Mutations at and around the interface of a minibinder for a Streptomyces acyl carrier protein

The starting design is a 71-residue minibinder that rests its first and third helices against a largely helical surface of a Streptomyces acyl carrier protein. Binding has not been measured, and all structures and outcomes described here are computed predictions.

Target sequence: MNSNLIRILHTGLNVTQESLQPDATLADLGFDSLALVELSMLLKEQAQIDISDTDLHQAGTLGAINGLVEQKLAEQ

Starting design: SLREFRRVRAEFEPAFAEIAADEGASDAELEALGVEHLLDFIERHPELGPLAERVARVKQDDIKAERARQQ

The predicted pose of the binder on its target:
């Protein structure tokens, strides 16, 4: 998985490294809708990746979120 | 900004945690408490009003959705 995404989840949102599995759901990560807004803001401010909290919610799992991150990076 | 978002979230999290834990609160009571906290916050920090409105709305929607799922 993308190293900036992992760092942001671990240091920015205090997700444990045990929880960083590709099949982890948003519930498994302990994310409510406010956490997804914060993740969207961290991705924009720290990695210049524009992914909305709505798209993060629809992704549903960490692996799908990573796919969105990699897709946005390929578009840059 | 992220710093402002985190400040607003920290202000509302305790209040919404109490509301979510109160299984007897109606949706109307949840809305009224959210508005009360929002107006109090905006009076103290008028420049953060739009952000506070977004945070309160997002959290209230989460609580209502969780409660609907439990019915």
């Amino acid at each position: 998985m993308n190293s900036n995404l992992i760092r942001i989840l671990h240091t920015g949102l205090n997700v444990t490294q045990e929880s960083l599995q590709p099949d982890a759901t948003l519930a498994d990560l302990g994310f409510d809708s406010l956490a997804l807004v914060e993740l969207s803001m961290l991705l924009k401010e720290q990695a210049q990746i524009d992914i909305s909290d709505t798209d993060l919610h629809q992704a549903g799992t960490l692996g799908a979120i990573n796919g969105l991150v990699e897709q946005k990076l390929a578009e840059q | 900004s992220l710093r402002e978002f985190r400040r607003v979230r920290a202000e509302f999290e305790p209040a919404f945690a109490e509301i979510a834990a109160d299984e007897g609160a109606s949706d109307a009571e949840l809305e009224a408490l959210g508005v009360e906290h929002l107006l109090d916050f905006i009076e103290r920090h008028p420049e953060l009003g739009p952000l506070a409105e977004r945070v309160a709305r997002v959290k209230q929607d989460d609580i209502k959705a969780e409660r609907a799922r439990q019915q």

The target presents a hydrophobic patch of Leu34, Val37, Met41 and Leu42, bordered by the acidic Asp32, Glu38, Glu45 and Asp53. The binder covers the patch with Leu2, Phe5, Val55 and Val58, and forms salt bridges through Arg6, Arg9, Arg54 and Lys59. All mutations are in the binder. Each design is made from and compared with the baseline, the best design up to that point.

(1) This design combines p.Arg9Ala in helix 1 with p.Asp62Arg in helix 3. Arg9 forms salt bridges with target Asp32 and Glu38 and lies against Leu34, while binder Asp62 hydrogen bonds to target Ser33, close to the like charge of Asp32. Carrying both mutations, the binder is predicted to be weaker than the baseline. No reliable placement on the target emerges. Losing the salt bridges and hydrogen bonds may outweigh any relief of repulsion, although the two effects cannot be separated.

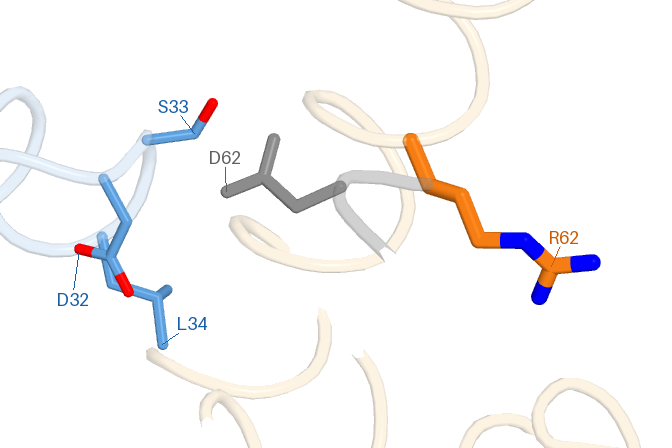
Binder p.Asp62Arg is overlaid on the baseline pose near target Asp32, Ser33 and Leu34, with the old side chain gray, the new one orange and target residues blue. Each close-up shows one of several predicted models, with close polar atoms joined by dashes; the text goes by what most predictions agree on, which may be fewer bonds.

(2) The mutations p.Arg54Gln and p.Lys59Leu both fall in helix 3. Arg54 pairs with target Asp53, and binder Lys59 pairs with target Asp32 while touching Leu34. With both installed, the design is expected to prove a roughly equivalent binder, and the baseline stands. Both salt bridges disappear, but Gln54 meets target Val37, and binder Leu59 and Glu13 contact target Leu34. The new packing may offset the lost charge pairs and some lost helix 1 contacts.

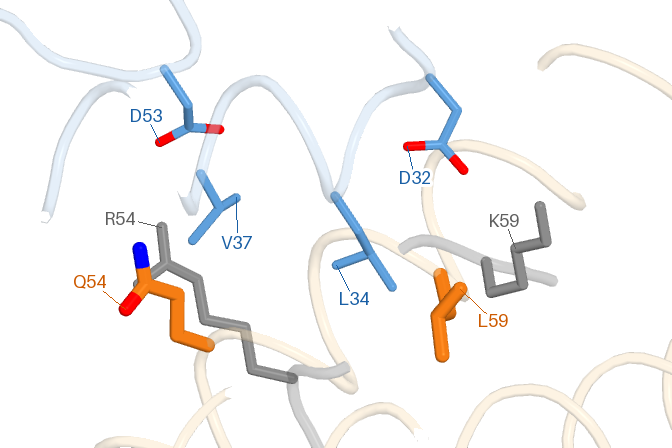
Binder p.Lys59Leu and p.Arg54Gln are shown with target Asp32, Leu34, Val37 and Asp53.

(3) Helix 1 receives p.Phe5Tyr and p.Arg6Leu. Phe5 sits among target Leu34, Val37, Glu38 and Met41, while binder Arg6 pairs with target Glu38 and hydrogen bonds to the backbone of Gly12. The computed outcome is a destabilized complex. Its geometry is uncertain, but leucine cannot make either polar interaction, and tyrosine would bring a hydroxyl into mostly nonpolar surroundings. Either could be responsible.

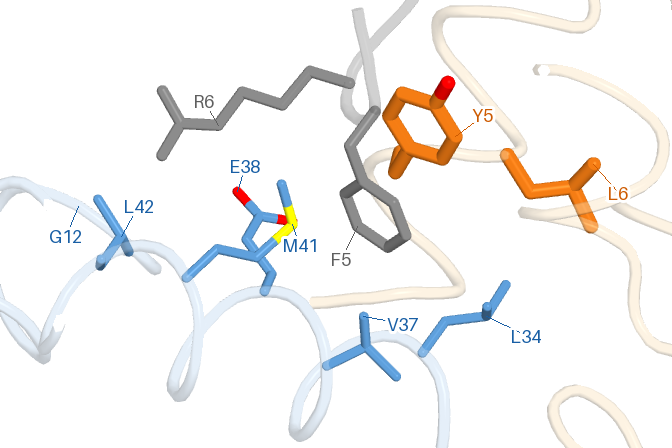
Binder p.Phe5Tyr and p.Arg6Leu are overlaid on the baseline pose beside target Gly12, Leu34, Val37, Glu38, Met41 and Leu42.

(4) The single mutation p.Glu13Ser replaces a helix 1 carboxylate lying near that of target Asp32. Its predicted effect on binding, relative to the baseline, is to reduce it. The design lacks a well-defined bound position. Removing a like charge would ordinarily seem helpful, and the contacts do not explain this result.

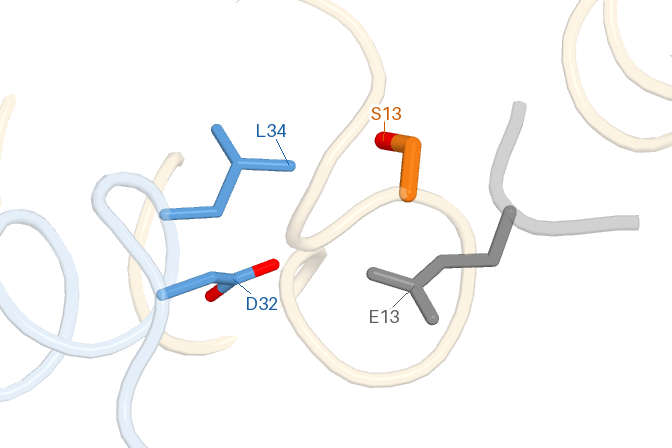
Binder p.Glu13Ser is overlaid on the baseline pose near target Asp32 and Leu34.

(5) The mutation p.Leu2Val shortens a side chain at the start of helix 1. Leu2 touches target Glu38, Met41 and Leu42, and its backbone hydrogen bonds to Glu45. The mutation is expected to improve binding, and this design becomes the baseline. Val2 keeps the hydrogen bond and nestles against target Met41, Leu42 and Glu45, while binder Asp62 loses its packing with target Ser33. The compact, branched side chain may fit this end of the patch more comfortably.

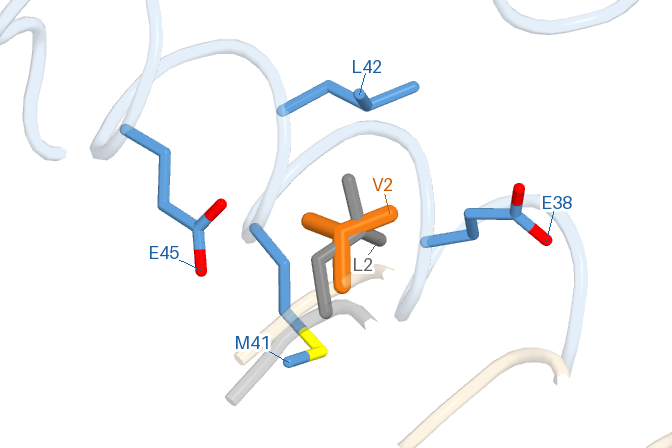
Binder p.Leu2Val is shown with target Glu38, Met41, Leu42 and Glu45.

(6) This design pairs p.Phe5Leu with p.Arg9Tyr. Phe5 covers the middle of the hydrophobic patch, and Arg9 links target Asp32 and Glu38 beside Leu34. Carrying these mutations, the binder is modelled as far weaker than the baseline. It cannot be placed with confidence. Leucine probably fills less of the patch than the ring does, and tyrosine offers the acids no positive charge, but neither mutation is tested alone.

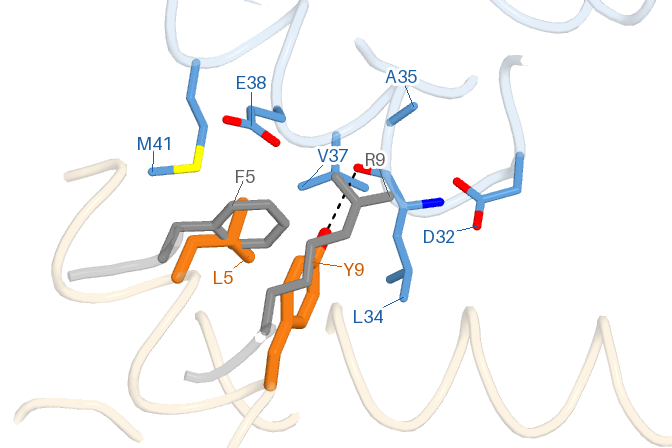
Binder p.Phe5Leu and p.Arg9Tyr are shown with target Asp32, Leu34, Ala35, Val37, Glu38 and Met41.

(7) The mutations p.Leu39Glu in helix 2 and p.Ala56Arg in helix 3 replace residues with no persistent target contact. With both installed, the design is predicted to prove a superior binder, and both are carried forward. Neither new residue engages the target steadily, although binder Glu13 no longer sits close to target Asp32. An indirect effect on the helical bundle is possible, but direct contacts do not account for the gain.

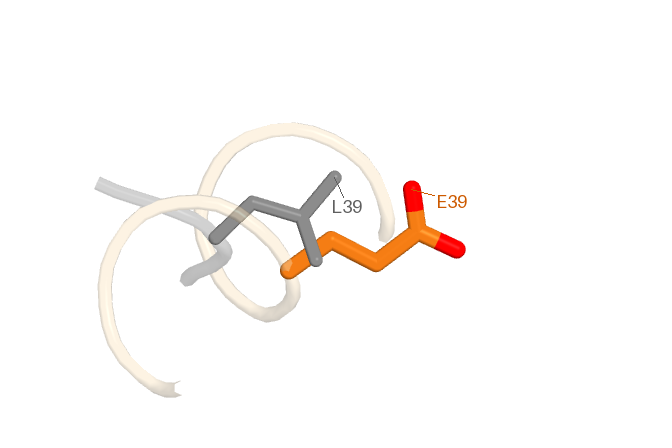
Binder p.Leu39Glu is shown, with no target residue near enough to draw.

(8) The mutation p.Arg6Asn alters the helix 1 residue that reaches target Glu38 and the Gly12 backbone. The predicted outcome is a greatly destabilized complex. No dependable binding arrangement is found. Asparagine is short and neutral, so this isolated change suggests that the position needs the reach and charge of arginine, consistent with design 3.

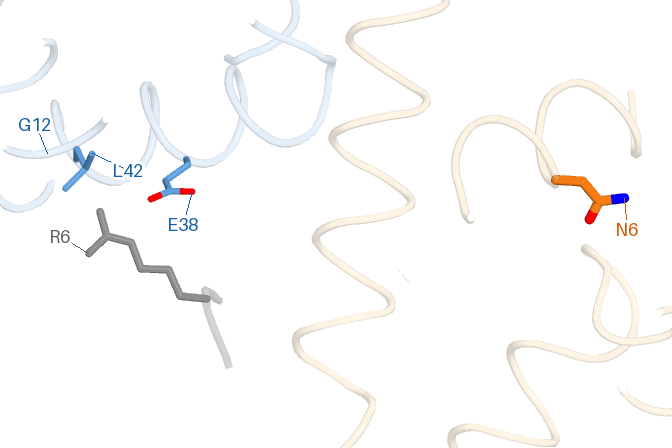
Binder p.Arg6Asn is overlaid on the baseline pose near target Gly12, Glu38 and Leu42.

(9) The mutations p.Val2Met and p.Asp62Leu lie at opposite ends of the interface. Val2 contacts target Met41, Leu42 and Glu45, and binder Asp62 hydrogen bonds to target Ser33. What the pair does to computed binding is reduce it. The binder adopts a different pose, in which neither new residue keeps a steady contact. A longer side chain at one end or lost hydrogen bonds at the other could dislodge it.

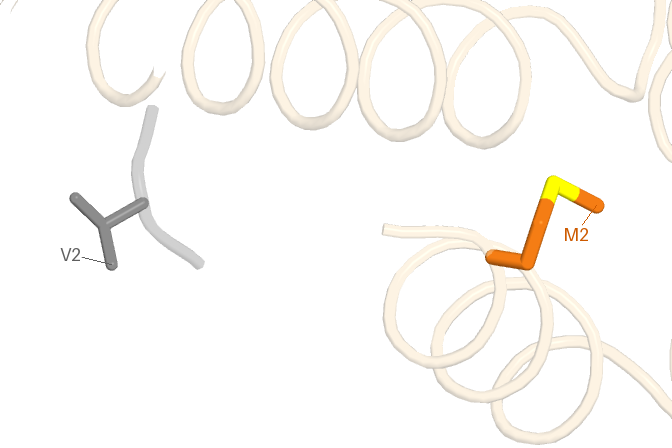
Binder p.Val2Met is shown with the baseline overlaid on the new pose and no target residue near enough to draw.

(10) The mutation p.Leu38Ala trims a helix 2 residue that makes no sustained contact with the target. It is expected to weaken binding greatly. The bound position becomes uncertain, and interface contacts offer no explanation. Binder Leu38 may support the core that holds helices 1 and 3 in register.

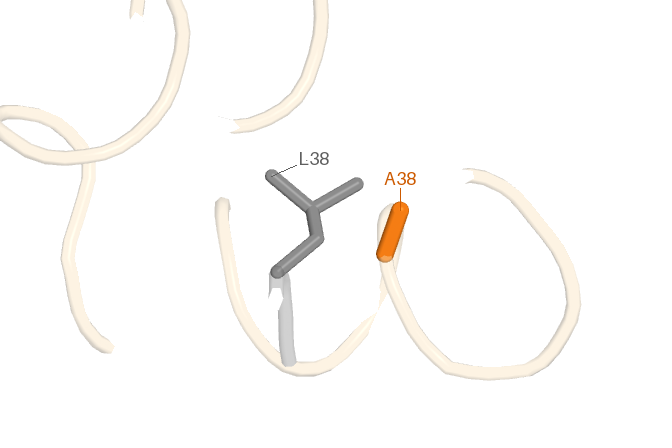
Binder p.Leu38Ala is overlaid on the baseline pose, with no target residue near enough to draw.

(11) This design carries p.Ser1Thr and p.Arg9Val. The terminal Ser1 grazes target Met41 and Glu45, while binder Arg9, in this baseline, touches target Leu34 and pairs with Glu38. Carrying both mutations, the binder is predicted to be weaker. Thr1 remains peripheral, and Val9 still meets target Leu34, but the salt bridge is gone and binder Val55 loses its contact with that leucine. The missing charge is the likelier cause, in keeping with designs 1 and 6, though it is not isolated.

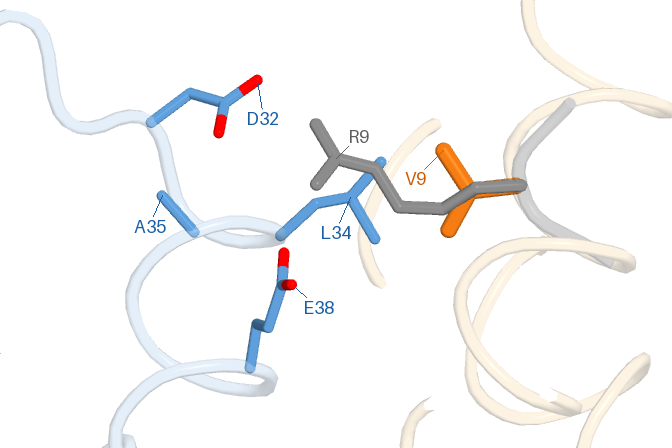
Binder p.Arg9Val is shown with target Asp32, Leu34, Ala35 and Glu38.

(12) The amino terminus receives p.Ser1His and p.Val2Trp. Ser1 lightly brushes target Met41 and Glu45, and binder Val2 rests on both of these and on target Leu42. With the pair installed, the design is expected to prove a far inferior binder. Its placement is unresolved. Tryptophan may be too bulky for a site where valine is favored over leucine, although histidine could contribute.

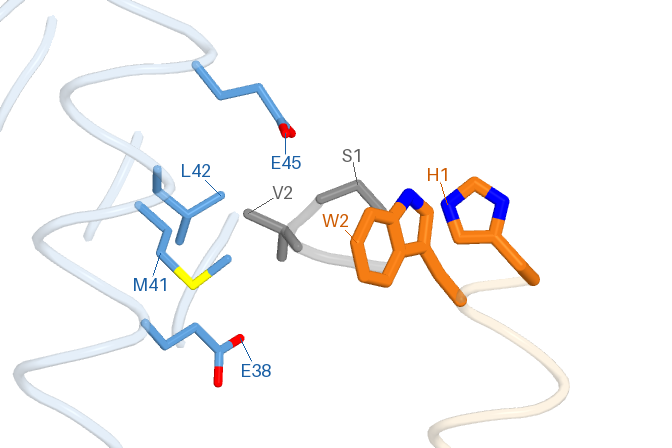
Binder p.Val2Trp and p.Ser1His are overlaid on the baseline pose near target Glu38, Met41, Leu42 and Glu45.

(13) The mutations here are p.Phe5Tyr and p.Lys59Arg. Phe5 occupies the hydrophobic patch, and Lys59 pairs with target Asp32 alongside Leu34. The modelled outcome is a severely destabilized complex. No trustworthy pose results. Because arginine preserves the charge, and design 3 also contains Tyr5, a poorly accommodated hydroxyl is a plausible cause. The larger arginine head group cannot be excluded.

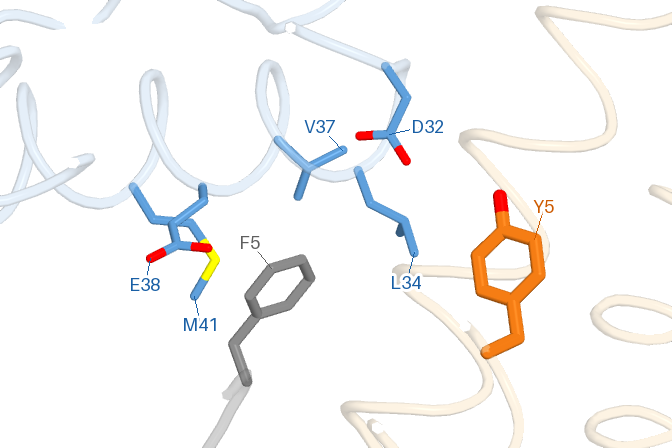
Binder p.Phe5Tyr is overlaid on the baseline pose among target Asp32, Leu34, Val37, Glu38 and Met41.

(14) This design joins p.Val35Arg to p.Lys59Leu. Val35, in helix 2, has no regular target contact, whereas Lys59 meets target Asp32 and Leu34. The predicted effect on binding is to improve it, and both mutations enter the baseline. Arg35 makes no steady contact. Leu59 gives up the salt bridge but stays against target Leu34, joined by binder Glu13, which is again near target Asp32. Binder Asp62 loses both its proximity to that acid and its hydrogen bond to the target Ser33 backbone. Better nonpolar enclosure of target Leu34 may explain the gain, but an indirect contribution from binder Arg35 remains possible.

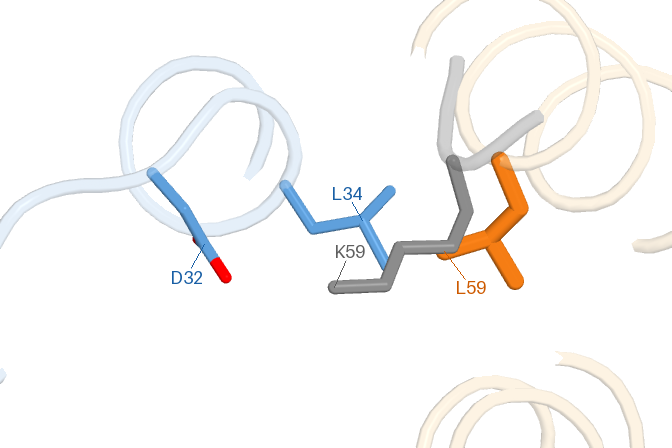
Binder p.Lys59Leu is shown with target Asp32 and Leu34.

(15) The mutation p.Val58Tyr enlarges a helix 3 residue lying against target Ser33 and Leu34. It is expected to weaken binding sharply. Tyr58 instead meets target His57, and the interface rearranges: binder Phe12 and Leu51 replace Glu13 and Leu59 against target Leu34, while binder Arg9 touches target Ala35 and loses its bridge to Asp32. The ring probably cannot fit the space valine occupies and pushes the binder aside.

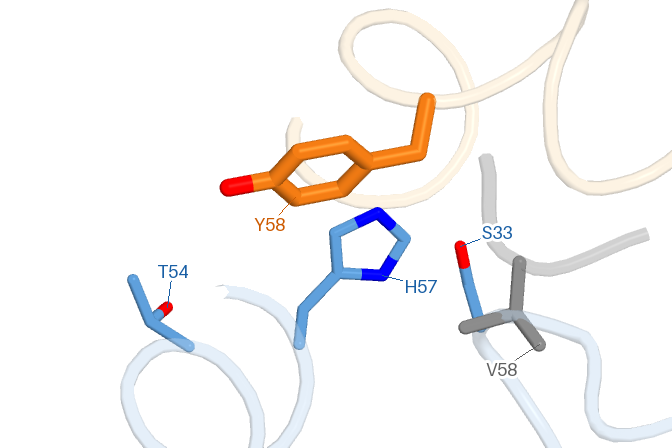
Binder p.Val58Tyr is shown near target Ser33, Thr54 and His57, with the baseline overlaid on the new pose.

(16) This design introduces p.Ser1Asn and p.Arg54Gln. Ser1 skims target Met41 and Glu45, and binder Arg54 forms a salt bridge with target Asp53. Carrying both, the binder is computed to be weaker than the baseline. Asn1 stays marginal, and Gln54 only grazes target Val37, so the lost bridge is the likelier cause. In design 2, a benefit from Leu59 may have masked the same cost.

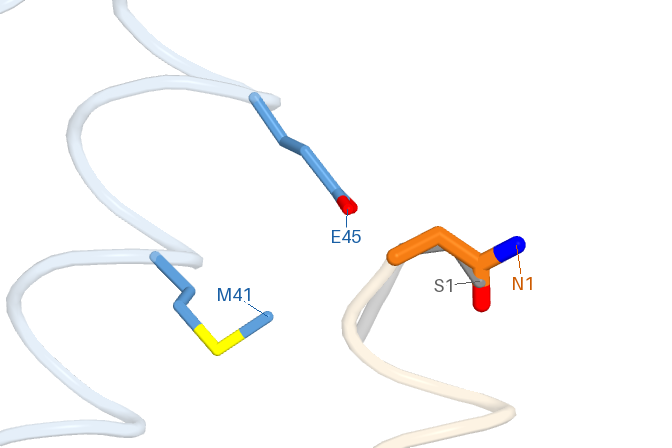
Binder p.Ser1Asn is shown with target Met41 and Glu45.

(17) The mutations p.Phe5Leu and p.Val58Trp change two residues that share target Leu34. Binder Phe5 also touches target Val37, Glu38 and Met41, and binder Val58 touches target Ser33. With both installed, the design is predicted to prove a far inferior binder. No convincing bound arrangement appears. Underfilling at position 5 and crowding at position 58 would fit designs 6 and 15, respectively.

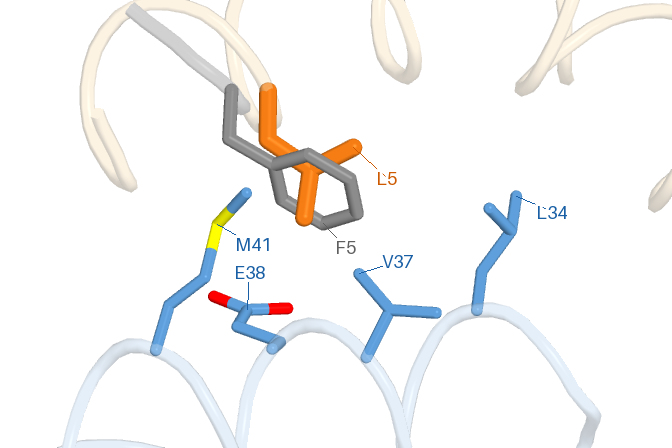
Binder p.Phe5Leu is shown with target Leu34, Val37, Glu38 and Met41.

The best overall is design 14, which carries p.Leu2Val, p.Val35Arg, p.Leu39Glu, p.Ala56Arg and p.Lys59Leu. It is predicted to bind far better than the starting design, with a confidently modelled interface.

Final design: SVREFRRVRAEFEPAFAEIAADEGASDAELEALGREHLEDFIERHPELGPLAERVRRVLQDDIKAERARQQ

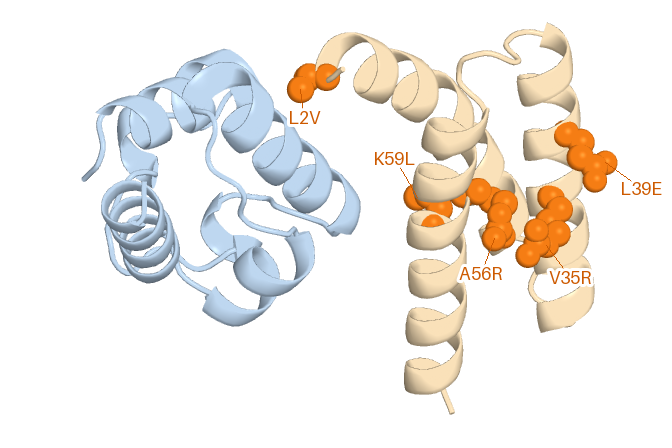
The final complex is shown with the target pale blue, the binder pale orange and side chains that differ from the start as orange spheres.

The predictions favor a binder that covers the hydrophobic patch with closely sized side chains. Binder Phe5 takes the center, a compact Val2 meets target Met41 and Leu42, and binder Val55, Val58 and Leu59 surround target Leu34. Along the acidic rim they favor long, positive side chains: binder Arg6 for target Glu38 and the Gly12 backbone, binder Arg9 for target Asp32 and Glu38, and binder Arg54 for target Asp53. Binder Asp62 supplies a hydrogen bond to target Ser33, whereas a salt bridge from position 59 appears dispensable. Among these positions, single mutations support the preferences at 2, 6 and 58, while the rest are inferred from paired mutations or contacts alone.

Away from the interface, the predictions favor keeping binder Leu38 and accept charged residues at 35, 39 and 56. They argue against bulky side chains at binder positions 2 and 58, tyrosine or leucine at 5, serine in place of Glu13, and neutral replacements for the arginines at 6, 9 and 54.